User: How does an antibody hold a largely helical surface where exposed hydrophobic side chains sit among lysines and arginines? The target is an RNA-binding protein from an unclassified Candidatus Omnitrophota bacterium, possibly just one domain of it, and the binder is an Fv.

Target sequence: MKIVFMDNIKDVVNQVIEKISIKQPFDQGKIERIWRNVLNEQELKHTSIDGISEGNLSVIVDSPAWLYQMKIKKNRILERMTDELPDIKSIVFRIGKIK

Starting binder: VH: EVQLQQSGPGLVKPSQTLSLTCAISGDSISSTLSIWNWIRQSPSRGLEWLGRTFTPSNLGNDYAVSVKSRITINPDTSKNQFSLQLNSVTPEDTAVYYCARFDLLISGGREGFGIAVWGQGTMVTVSS VL: QAVVTQPASVSGSPGQSITISCTGTSSDIRYDDISSWYQQHPGKAPKLIIYEGNNRPSGISYRFSGSKSGNTASLTISGLQAEDEANYYCSSLDEEISFGGGTKVTVL

Computed backbone of the complex, before any changes:
């Protein structure tokens, strides 16, 4: 993936964010099971559920190439997710480290 | 600075194959993972994405459903270029054709995708 | 048919602000699907001016800004100038790239 930096590099993957911003995921286990059912093995290896807030499912992706791949598949994935999780409105992808 | 230079015939007869080439200068097609696109523009349909290919990794090609049965996009890494073939053309394929690179852009800590590099355009008329 | 729609034309006087809307044509289109704006002067290739909602590539004037609400994205041009007279296209990213029909901006 060609990466064009338009500005100063801001550390958007802040180690403080990874350490502190853990959403309270009372039903995250269900979301993760459905995620595993919707994605193939390669997609699962390169993504991680970060949380859900106000119907926005946050997903970490580990590379620019996988960010692109997931963005172009987003609506298909979302349709399959909403079959079992009707409260999900959108999926937001961010680059970061996968645990 | 990356530049895209297009070449190919401007007049094609109905039922023939439209062939265009996009030459890349200022960068190598195979230096990093890159996404190469063909887009066309006509007064009746506006801007229309046709398809994309990936280099150097073979991630397969994606084509617009409207042309999928007739289109082929091929990279040629030895010539630092990529091509468009559109078979069985009709007058409705008359358009300005652009090659373009789809980039991941990062500004102010926000990443996003856009088509930041475009070829100069090639007017192709399909007429008998 | 285009997945997104734009008005055919918008006009304004020098120094004014104008806004161009870009709306998804299906209730299933999410706001983050409408991502980019392109400016095209006659005889030229399109030029990227906004990506992913409100991000400007280097060299693009602060007079250009984007916003999103629901399934509608908007491009605002403040301090309208003669060189802003052009066609403007929004685009969405799904498995295909879709472009709006274009909006002709006229500077009166």
């Amino acid at each position: 993936m060609k990466i064009v930096f338009m500005d100063n590099i801001k550390d958007v993957v802040n180690q403080v964010i990874e350490k502190i911003s853990i959403k309270q995921p009372f039903d995250q286990g269900k979301i993760e099971r459905i995620w595993r059912n919707v994605l193939n093995e390669q997609e699962l290896k390169h993504t991680s559920i970060d949380g859900i807030s106000e119907g926005n499912l946050s997903v970490i992706v580990d590379s620019p190439a996988w960010l692109y791949q997931m963005k172009i598949k987003k609506n298909r994935i979302l349709e399959r997710m909403t079959d079992e999780l009707p409260d999900i409105k959108s999926i937001v992808f961010r680059i970061g480290k996968i645990k | 600075e990356v530049q895209l230079q297009q070449s190919g015939p401007g007049l094609v007869k109905p039922s023939q194959t439209l062939s265009l080439t996009c030459a890349i200068s200022g960068d190598s097609i195979s230096s990093t993972l890159s996404i190469w696109n063909w887009i066309r523009q006509s007064p009746s349909r506006g801007l229309e994405w046709l398809g994309r290919t990936f280099t150097p990794s073979n991630l397969g090609n994606d084509y617009a459903v409207s042309v999928k049965s007739r289109i082929t996009i091929n990279p040629d890494t030895s010539k630092n270029q990529f091509s468009l073939q559109l078979n069985s053309v009709t007058p409705e394929d008359t358009a300005v054709y652009y090659c373009a690179r789809f980039d991941l852009l990062i500004s102010g800590g926000r990443e996003g995708f856009g088509i930041a590099v475009w070829g100069q355009g090639t007017m192709v008329t399909v007429s008998s | 048919q285009a997945v997104v729609t734009q008005p055919a034309s918008v006009s304004g006087s020098p120094g004014q602000s104008i806004t161009i809307s870009c709306t998804g044509t299906s209730s299933d289109i999410r706001y983050d699907d409408i991502s980019s704006w392109y400016q095209q002067h006659p005889g030229k290739a399109p030029k990227l001016i906004i990506y992913e909602g409100n991000n400007r590539p280097s060299g693009i004037s602060y007079r250009f800004s984007g916003s999103k609400s629901g399934n509608t994205a908007s491009l605002t041009i403040s301090g309208l100038q003669a060189e802003d007279e052009a066609n403007y296209y929004c685009s969405s990213l799904d498995e295909e790239i879709s472009f709006g029909g274009g909006t002709k901006v006229t500077v009166l």

Model: It has to cover the nonpolar patches while giving nearby charged and polar groups suitable partners. All structures and binding effects here are computed estimates, untested by experiment.

Numbering runs sequentially along each chain. Binder residues carry HC (heavy chain) or LC (light chain), and unprefixed residues are the target's. Initially, HC CDR-H3 makes backbone hydrogen bonds with the target's N-terminal segment, several HC side chains surround Y68, and LC carboxylates pair with K71, K74 and R76. Each trial is compared with the template, the best design so far.

User: What is the verdict on HC I106->L?

Model: Neutral in the prediction, so the template stands. The CDR-H3 isoleucine lies against I3 and F5 and makes backbone hydrogen bonds with V4 and M6. With leucine, the binder repositions and this residue has no stable contact, which suggests that its hold on the N-terminal segment is dispensable.

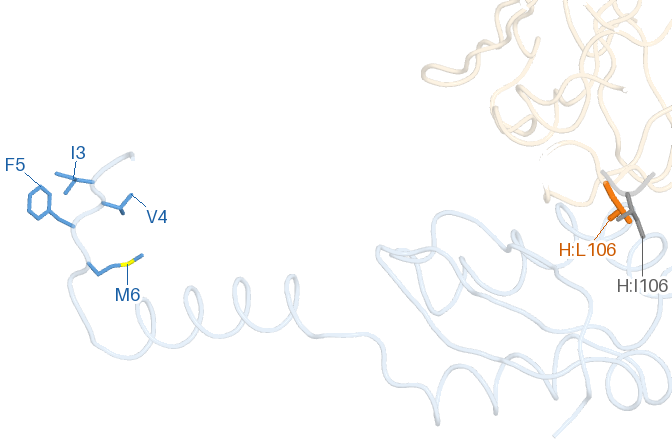
HC I106->L beside I3, V4, F5 and M6, with the old side chain gray, the new one orange and target residues blue. The close-ups each come from a single predicted structure, whose polar contacts are dashed; only those that persist from model to model count as bonds in the text.

User: If I try HC L33->F, what outcome should I anticipate?

Model: A large predicted improvement, and this becomes the template. The CDR-H1 leucine touches M1 and A65 and hydrogen-bonds to the M1 backbone. Phenylalanine leaves M1 and covers P64 and A65 as the binder shifts. A flat ring plausibly suits that compact nonpolar patch, enough to outweigh a new approach between the like charges of HC R110 and R94.

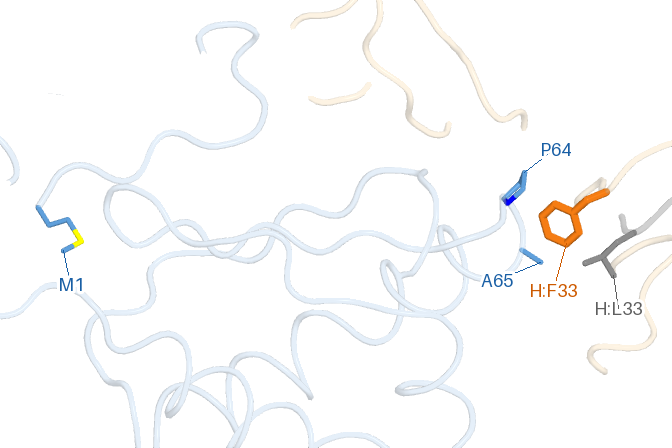
HC L33->F with M1, P64 and A65.

User: True or false: HC F33->Y/HC F113->L/LC R30->L would outperform the template.

Model: False, it is predicted to underperform badly. The binder moves, and HC Y33 trades P64 for W66 while keeping A65. HC L113 in CDR-H3 still meets L67, Y68 and K71. In CDR-L1, LC L30 loses the arginine's contact with K89 and its hydrogen bonds to the P86 and I88 backbone. The blame cannot be assigned to one mutation, and none is kept.

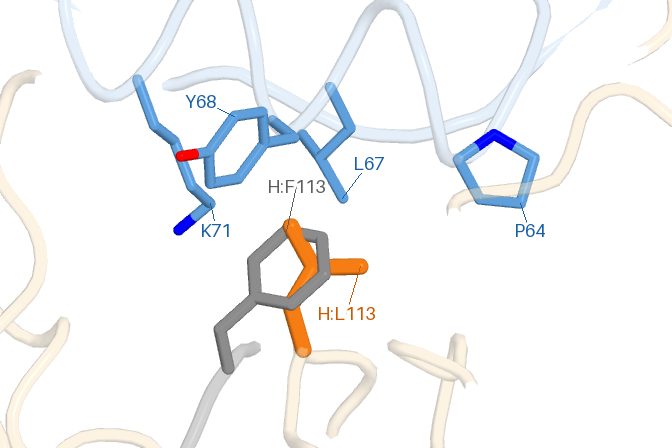
HC F113->L with P64, L67, Y68 and K71.

User: Would HC F54->Y/HC F102->L/HC E111->Y hurt binding?

Model: No, it should help according to the prediction, and all three enter the template. HC Y54 in CDR-H2 keeps Y68 and adds a hydrogen bond to Q69. In CDR-H3, HC L102 stays against Y68, while HC Y111 exchanges the glutamate's R94 contact for L67 and I95, retaining the hydrogen bond to the I95 backbone. HC R110 also leaves R94. Extra hydrophobic burial may contribute, but the credit belongs to the set.

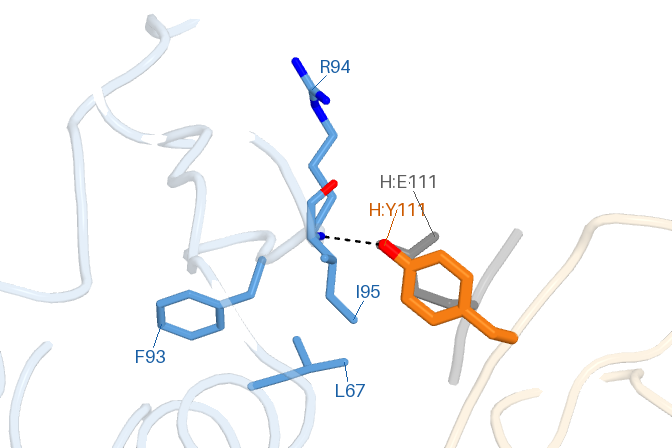
HC E111->Y with L67, F93, R94 and I95.

User: Verdict on HC L59->G?

Model: Detrimental in the prediction, so leucine stays. This CDR-H2 side chain rests against Q69, whereas glycine only grazes W66 and Q69. The hydrogen bonds from HC Y54 to Q69 and from HC Y111 to I95 disappear, despite new contacts from HC T32. Lost side-chain support or a more flexible loop could explain the decline.

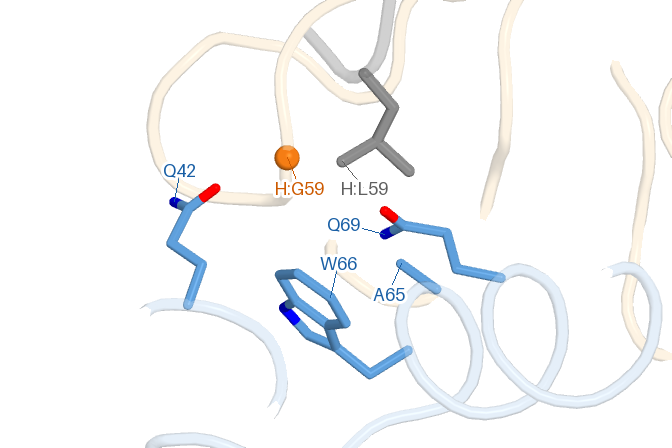
HC L59->G with Q42, A65, W66 and Q69.

User: What would you anticipate from HC F33->A/HC Y54->F/LC L93->E?

Model: A decline in predicted binding, leaving the template unchanged. HC A33 hardly reaches P64 and loses A65, and HC F54 keeps Y68 but cannot hydrogen-bond to Q69. In CDR-L3, LC E93 gives up the leucine's K71 contact and adds a hydrogen bond to Y68. That bond does not rescue the combination, though this trial cannot separate the individual effects.

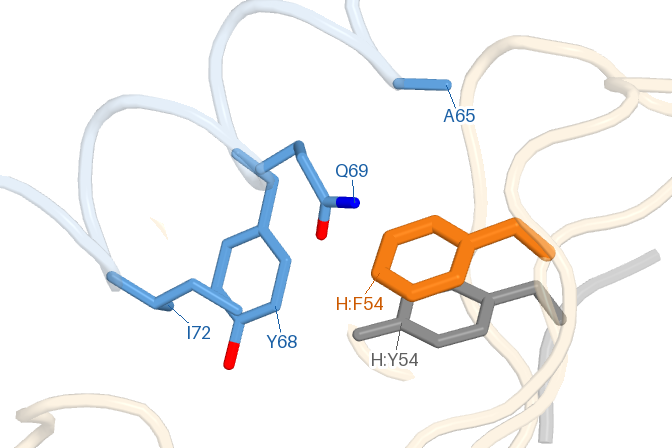
HC Y54->F with A65, Y68, Q69 and I72.

User: True or false: HC R52->M would beat the template.

Model: False, the two are predicted to tie, and arginine remains. It reaches from CDR-H2 to lie against Y68 and hydrogen-bond with it. Methionine preserves only the nonpolar contact, so a long, flexible side chain appears sufficient here.

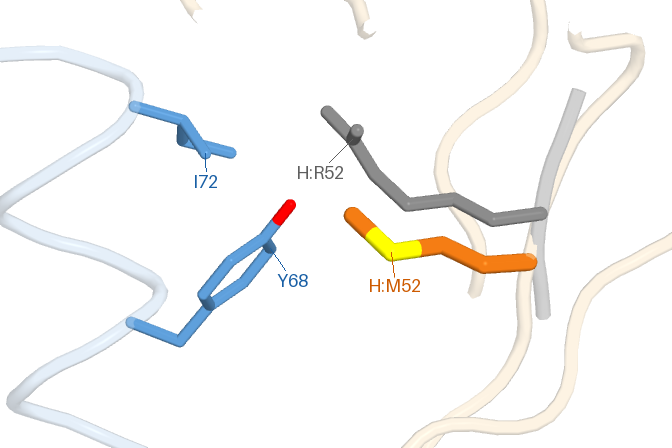
HC R52->M with Y68 and I72.

User: Would LC R30->D hurt binding?

Model: No, the prediction shows no real effect, and it is not adopted. In this template the arginine only brushes N75, and aspartate merely skims K74, K89 and S90. A negative charge might seem attractive near lysines, but this position is probably too peripheral to benefit.

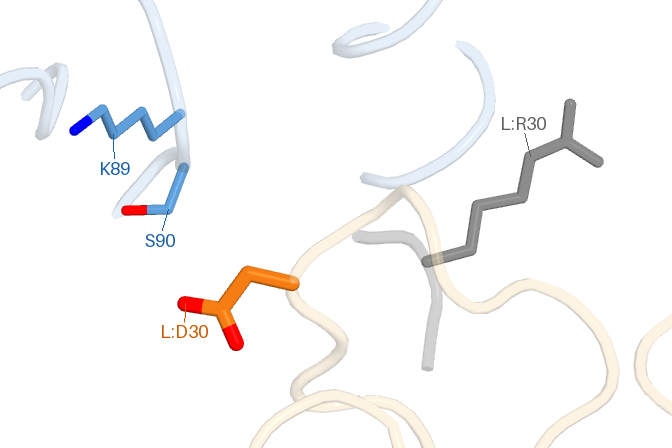
LC R30->D with K89 and S90, the old binder superimposed on the new pose.

User: Verdict on LC E95->D?

Model: Detrimental to predicted binding, so glutamate stays. Both residues make a backbone hydrogen bond from CDR-L3 to I72, but only glutamate forms a salt bridge with R76. Aspartate carries the same charge on a chain one methylene shorter, which apparently cannot span the gap.

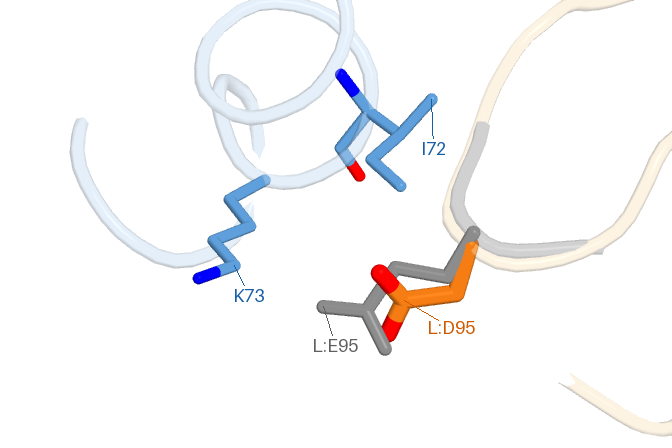
LC E95->D with I72 and K73, the old binder superimposed on the new pose.

User: If I try HC F33->A alone, what should I expect?

Model: A predicted decline, so the ring is kept. Alanine scarcely meets P64 and leaves A65. HC Y54 also loses Y68, and LC E95 loses its backbone bond to I72, suggesting that phenylalanine helps seat the wider interface. This mutation alone could account for the decline of the earlier combination containing it.

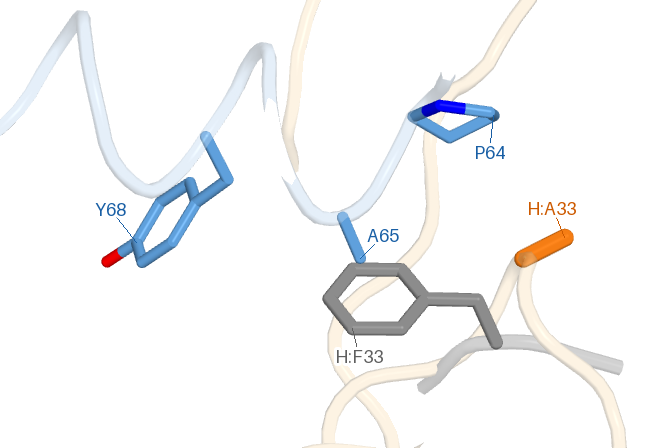
HC F33->A with P64, A65 and Y68.

User: True or false: LC D94->S would outperform the template.

Model: False, a tie is predicted, and the template holds. The CDR-L3 aspartate has only glancing contact with I72 and N75, and serine with I72 alone. The aspartate has no salt bridge to lose, which may explain why removing its charge matters so little.

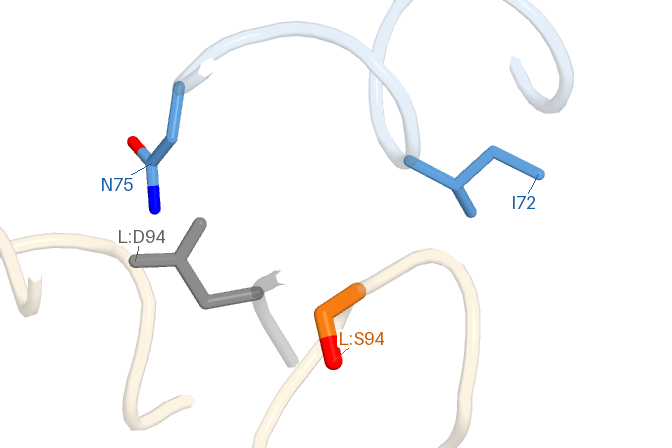
LC D94->S with I72 and N75.

User: Would HC I35->Y/HC L104->F/HC F113->S hurt binding?

Model: Yes, it is predicted to hurt severely, and none carries forward. HC Y35 in CDR-H1 keeps Y68 and adds a hydrogen bond to Q69, while HC F104 in CDR-H3 extends from P64 to A65 and Y68. However, HC S113 loses L67 and K71, HC F33 leaves P64, and HC R52 and HC Y54 no longer nestle against Y68. The new rings may crowd their neighbors, the serine may leave a hollow, or both.

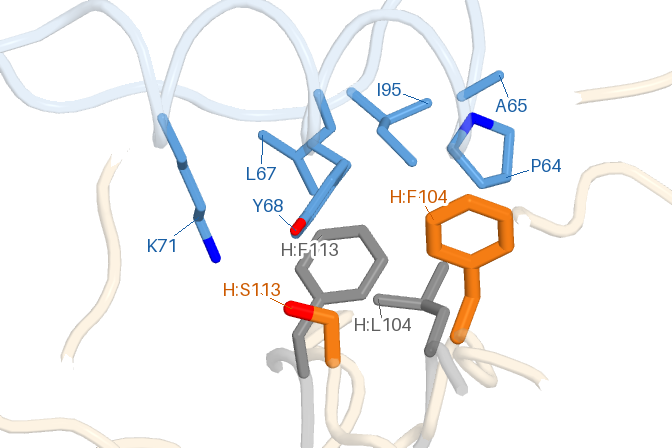
HC L104->F/HC F113->S with P64, A65, L67, Y68, K71 and I95.

User: Verdict on HC F33->W?

Model: Detrimental as modeled, so phenylalanine stays. Tryptophan keeps P64 but loses A65, and the binder shifts, separating HC Y54 from Y68 and HC Y111 from the I95 side chain. With leucine and alanine also faring worse than phenylalanine, the patch seems to select for shape, with the indole too bulky.

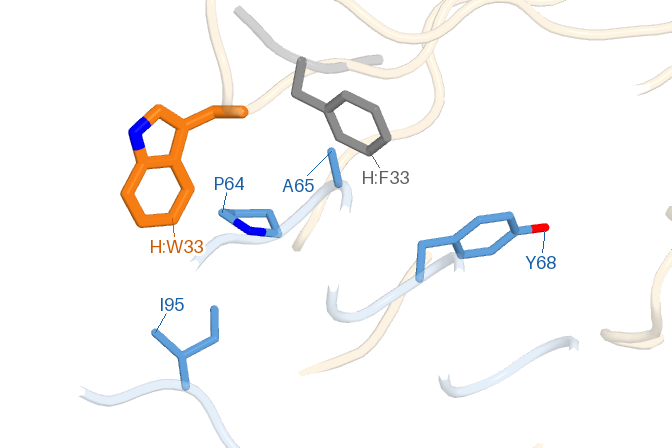
HC F33->W with P64, A65, Y68 and I95.

User: What outcome would you anticipate for HC L102->E?

Model: A predicted improvement, making this the template. Leucine simply lies against Y68, while glutamate keeps that contact and adds a hydrogen bond. Its methylenes can plausibly cover the ring while its carboxylate accepts a bond from the phenolic hydroxyl. HC F33 now reaches Y68 too, LC L93 moves from K71 to I72, and LC D94 settles against N75.

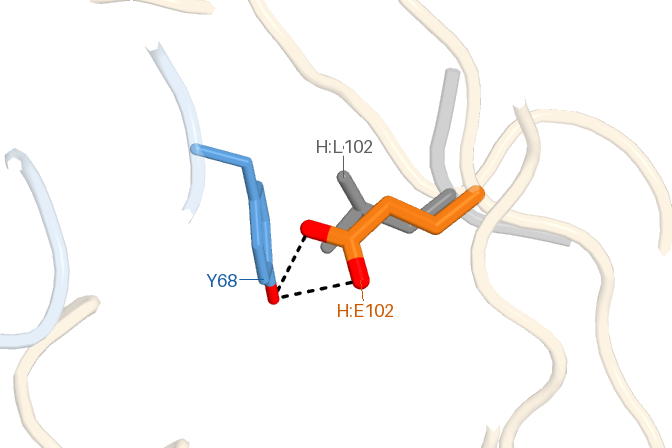
HC L102->E with Y68.

User: True or false: HC L59->E would beat the template.

Model: False, they tie in the prediction, and leucine remains. Glutamate rests against Q69 just as leucine does. Given the earlier decline with glycine, having a side chain here seems to matter more than its polarity.

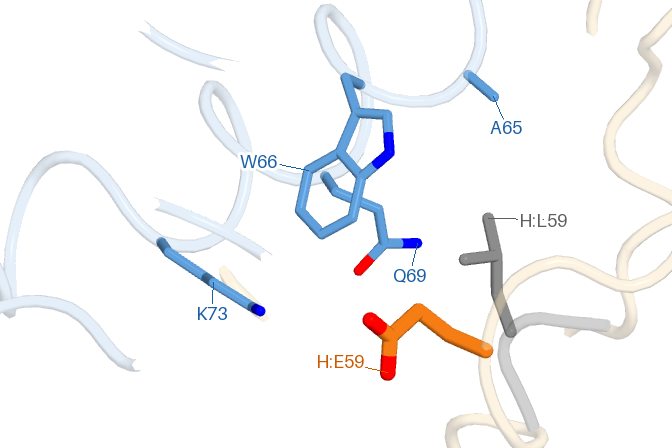
HC L59->E with A65, W66, Q69 and K73.

User: Would HC R52->W hurt binding?

Model: Yes, a large loss is predicted, so arginine stays. Tryptophan touches Y68 without the hydrogen bond, but methionine lacked that bond too, at no apparent cost on the earlier template. Rigid bulk is the likelier problem, since HC F33 loses A65 and Y68, and HC Y54 also comes away from Y68.

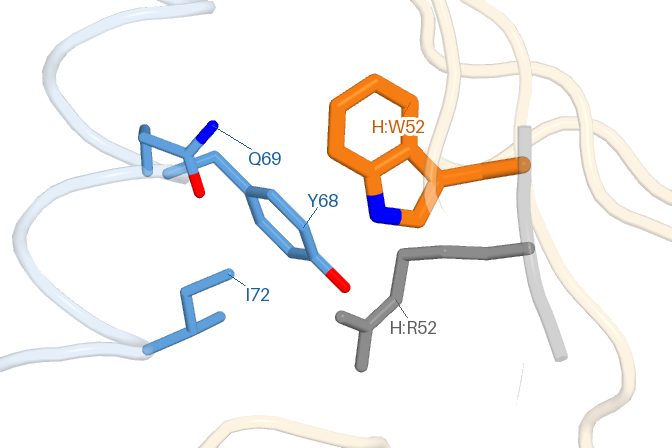
HC R52->W with Y68, Q69 and I72.

User: Verdict on HC Y54->F by itself?

Model: Neutral in the prediction, and tyrosine is retained. Phenylalanine keeps the Y68 contact and drops the hydrogen bond to Q69. That bond therefore seems optional in this template, which cautions against crediting it for the gain when tyrosine arrived with two other mutations.

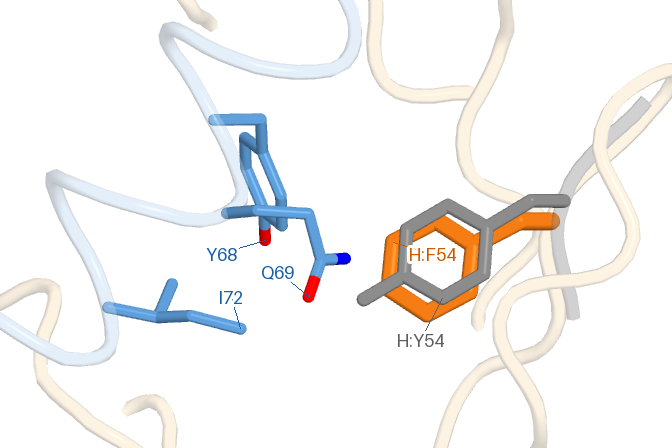
HC Y54->F with Y68, Q69 and I72.

User: Which design comes out best overall?

Model: The one carrying HC L33->F/HC F54->Y/HC F102->E/HC E111->Y. It is predicted to bind far better than the starting design, with a confidently modeled interface.

Final binder: VH: EVQLQQSGPGLVKPSQTLSLTCAISGDSISSTFSIWNWIRQSPSRGLEWLGRTYTPSNLGNDYAVSVKSRITINPDTSKNQFSLQLNSVTPEDTAVYYCAREDLLISGGRYGFGIAVWGQGTMVTVSS VL: QAVVTQPASVSGSPGQSITISCTGTSSDIRYDDISSWYQQHPGKAPKLIIYEGNNRPSGISYRFSGSKSGNTASLTISGLQAEDEANYYCSSLDEEISFGGGTKVTVL

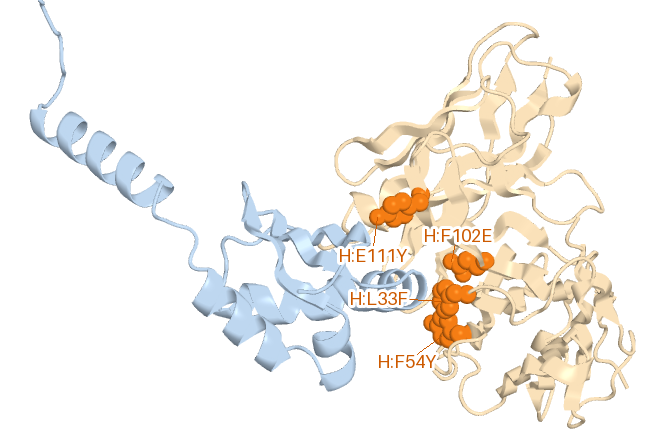
The whole final complex, with the target pale blue, the binder pale orange and side chains that differ from the start as orange spheres.

User: What does this target want from a binder?

Model: The predictions favor a close fit around Y68 and its helical neighbors, with the initial N-terminal contacts gone from the final interface. They prefer phenylalanine at HC 33 over P64 and A65, and glutamate at HC 102 to both touch and hydrogen-bond with Y68. HC 52 suits a long, flexible side chain, HC 54 accepts phenylalanine or tyrosine, and HC 59 takes leucine or glutamate beside Q69. HC Y111 and HC F113 extend the nonpolar cover to L67 and I95, although neither is tested alone.

Along the basic edge, the favored design pairs LC E52 with K71, LC D33 with K74 and LC E95 with R76, where glutamate's length appears to matter. The substitutions tried at LC 30 and LC 94 alone change little.

The predictions argue against tryptophan at HC 33 or HC 52, alanine at HC 33, glycine at HC 59 and aspartate at LC 95. Above all, they disfavor added bulk that displaces the side chains already gathered around Y68.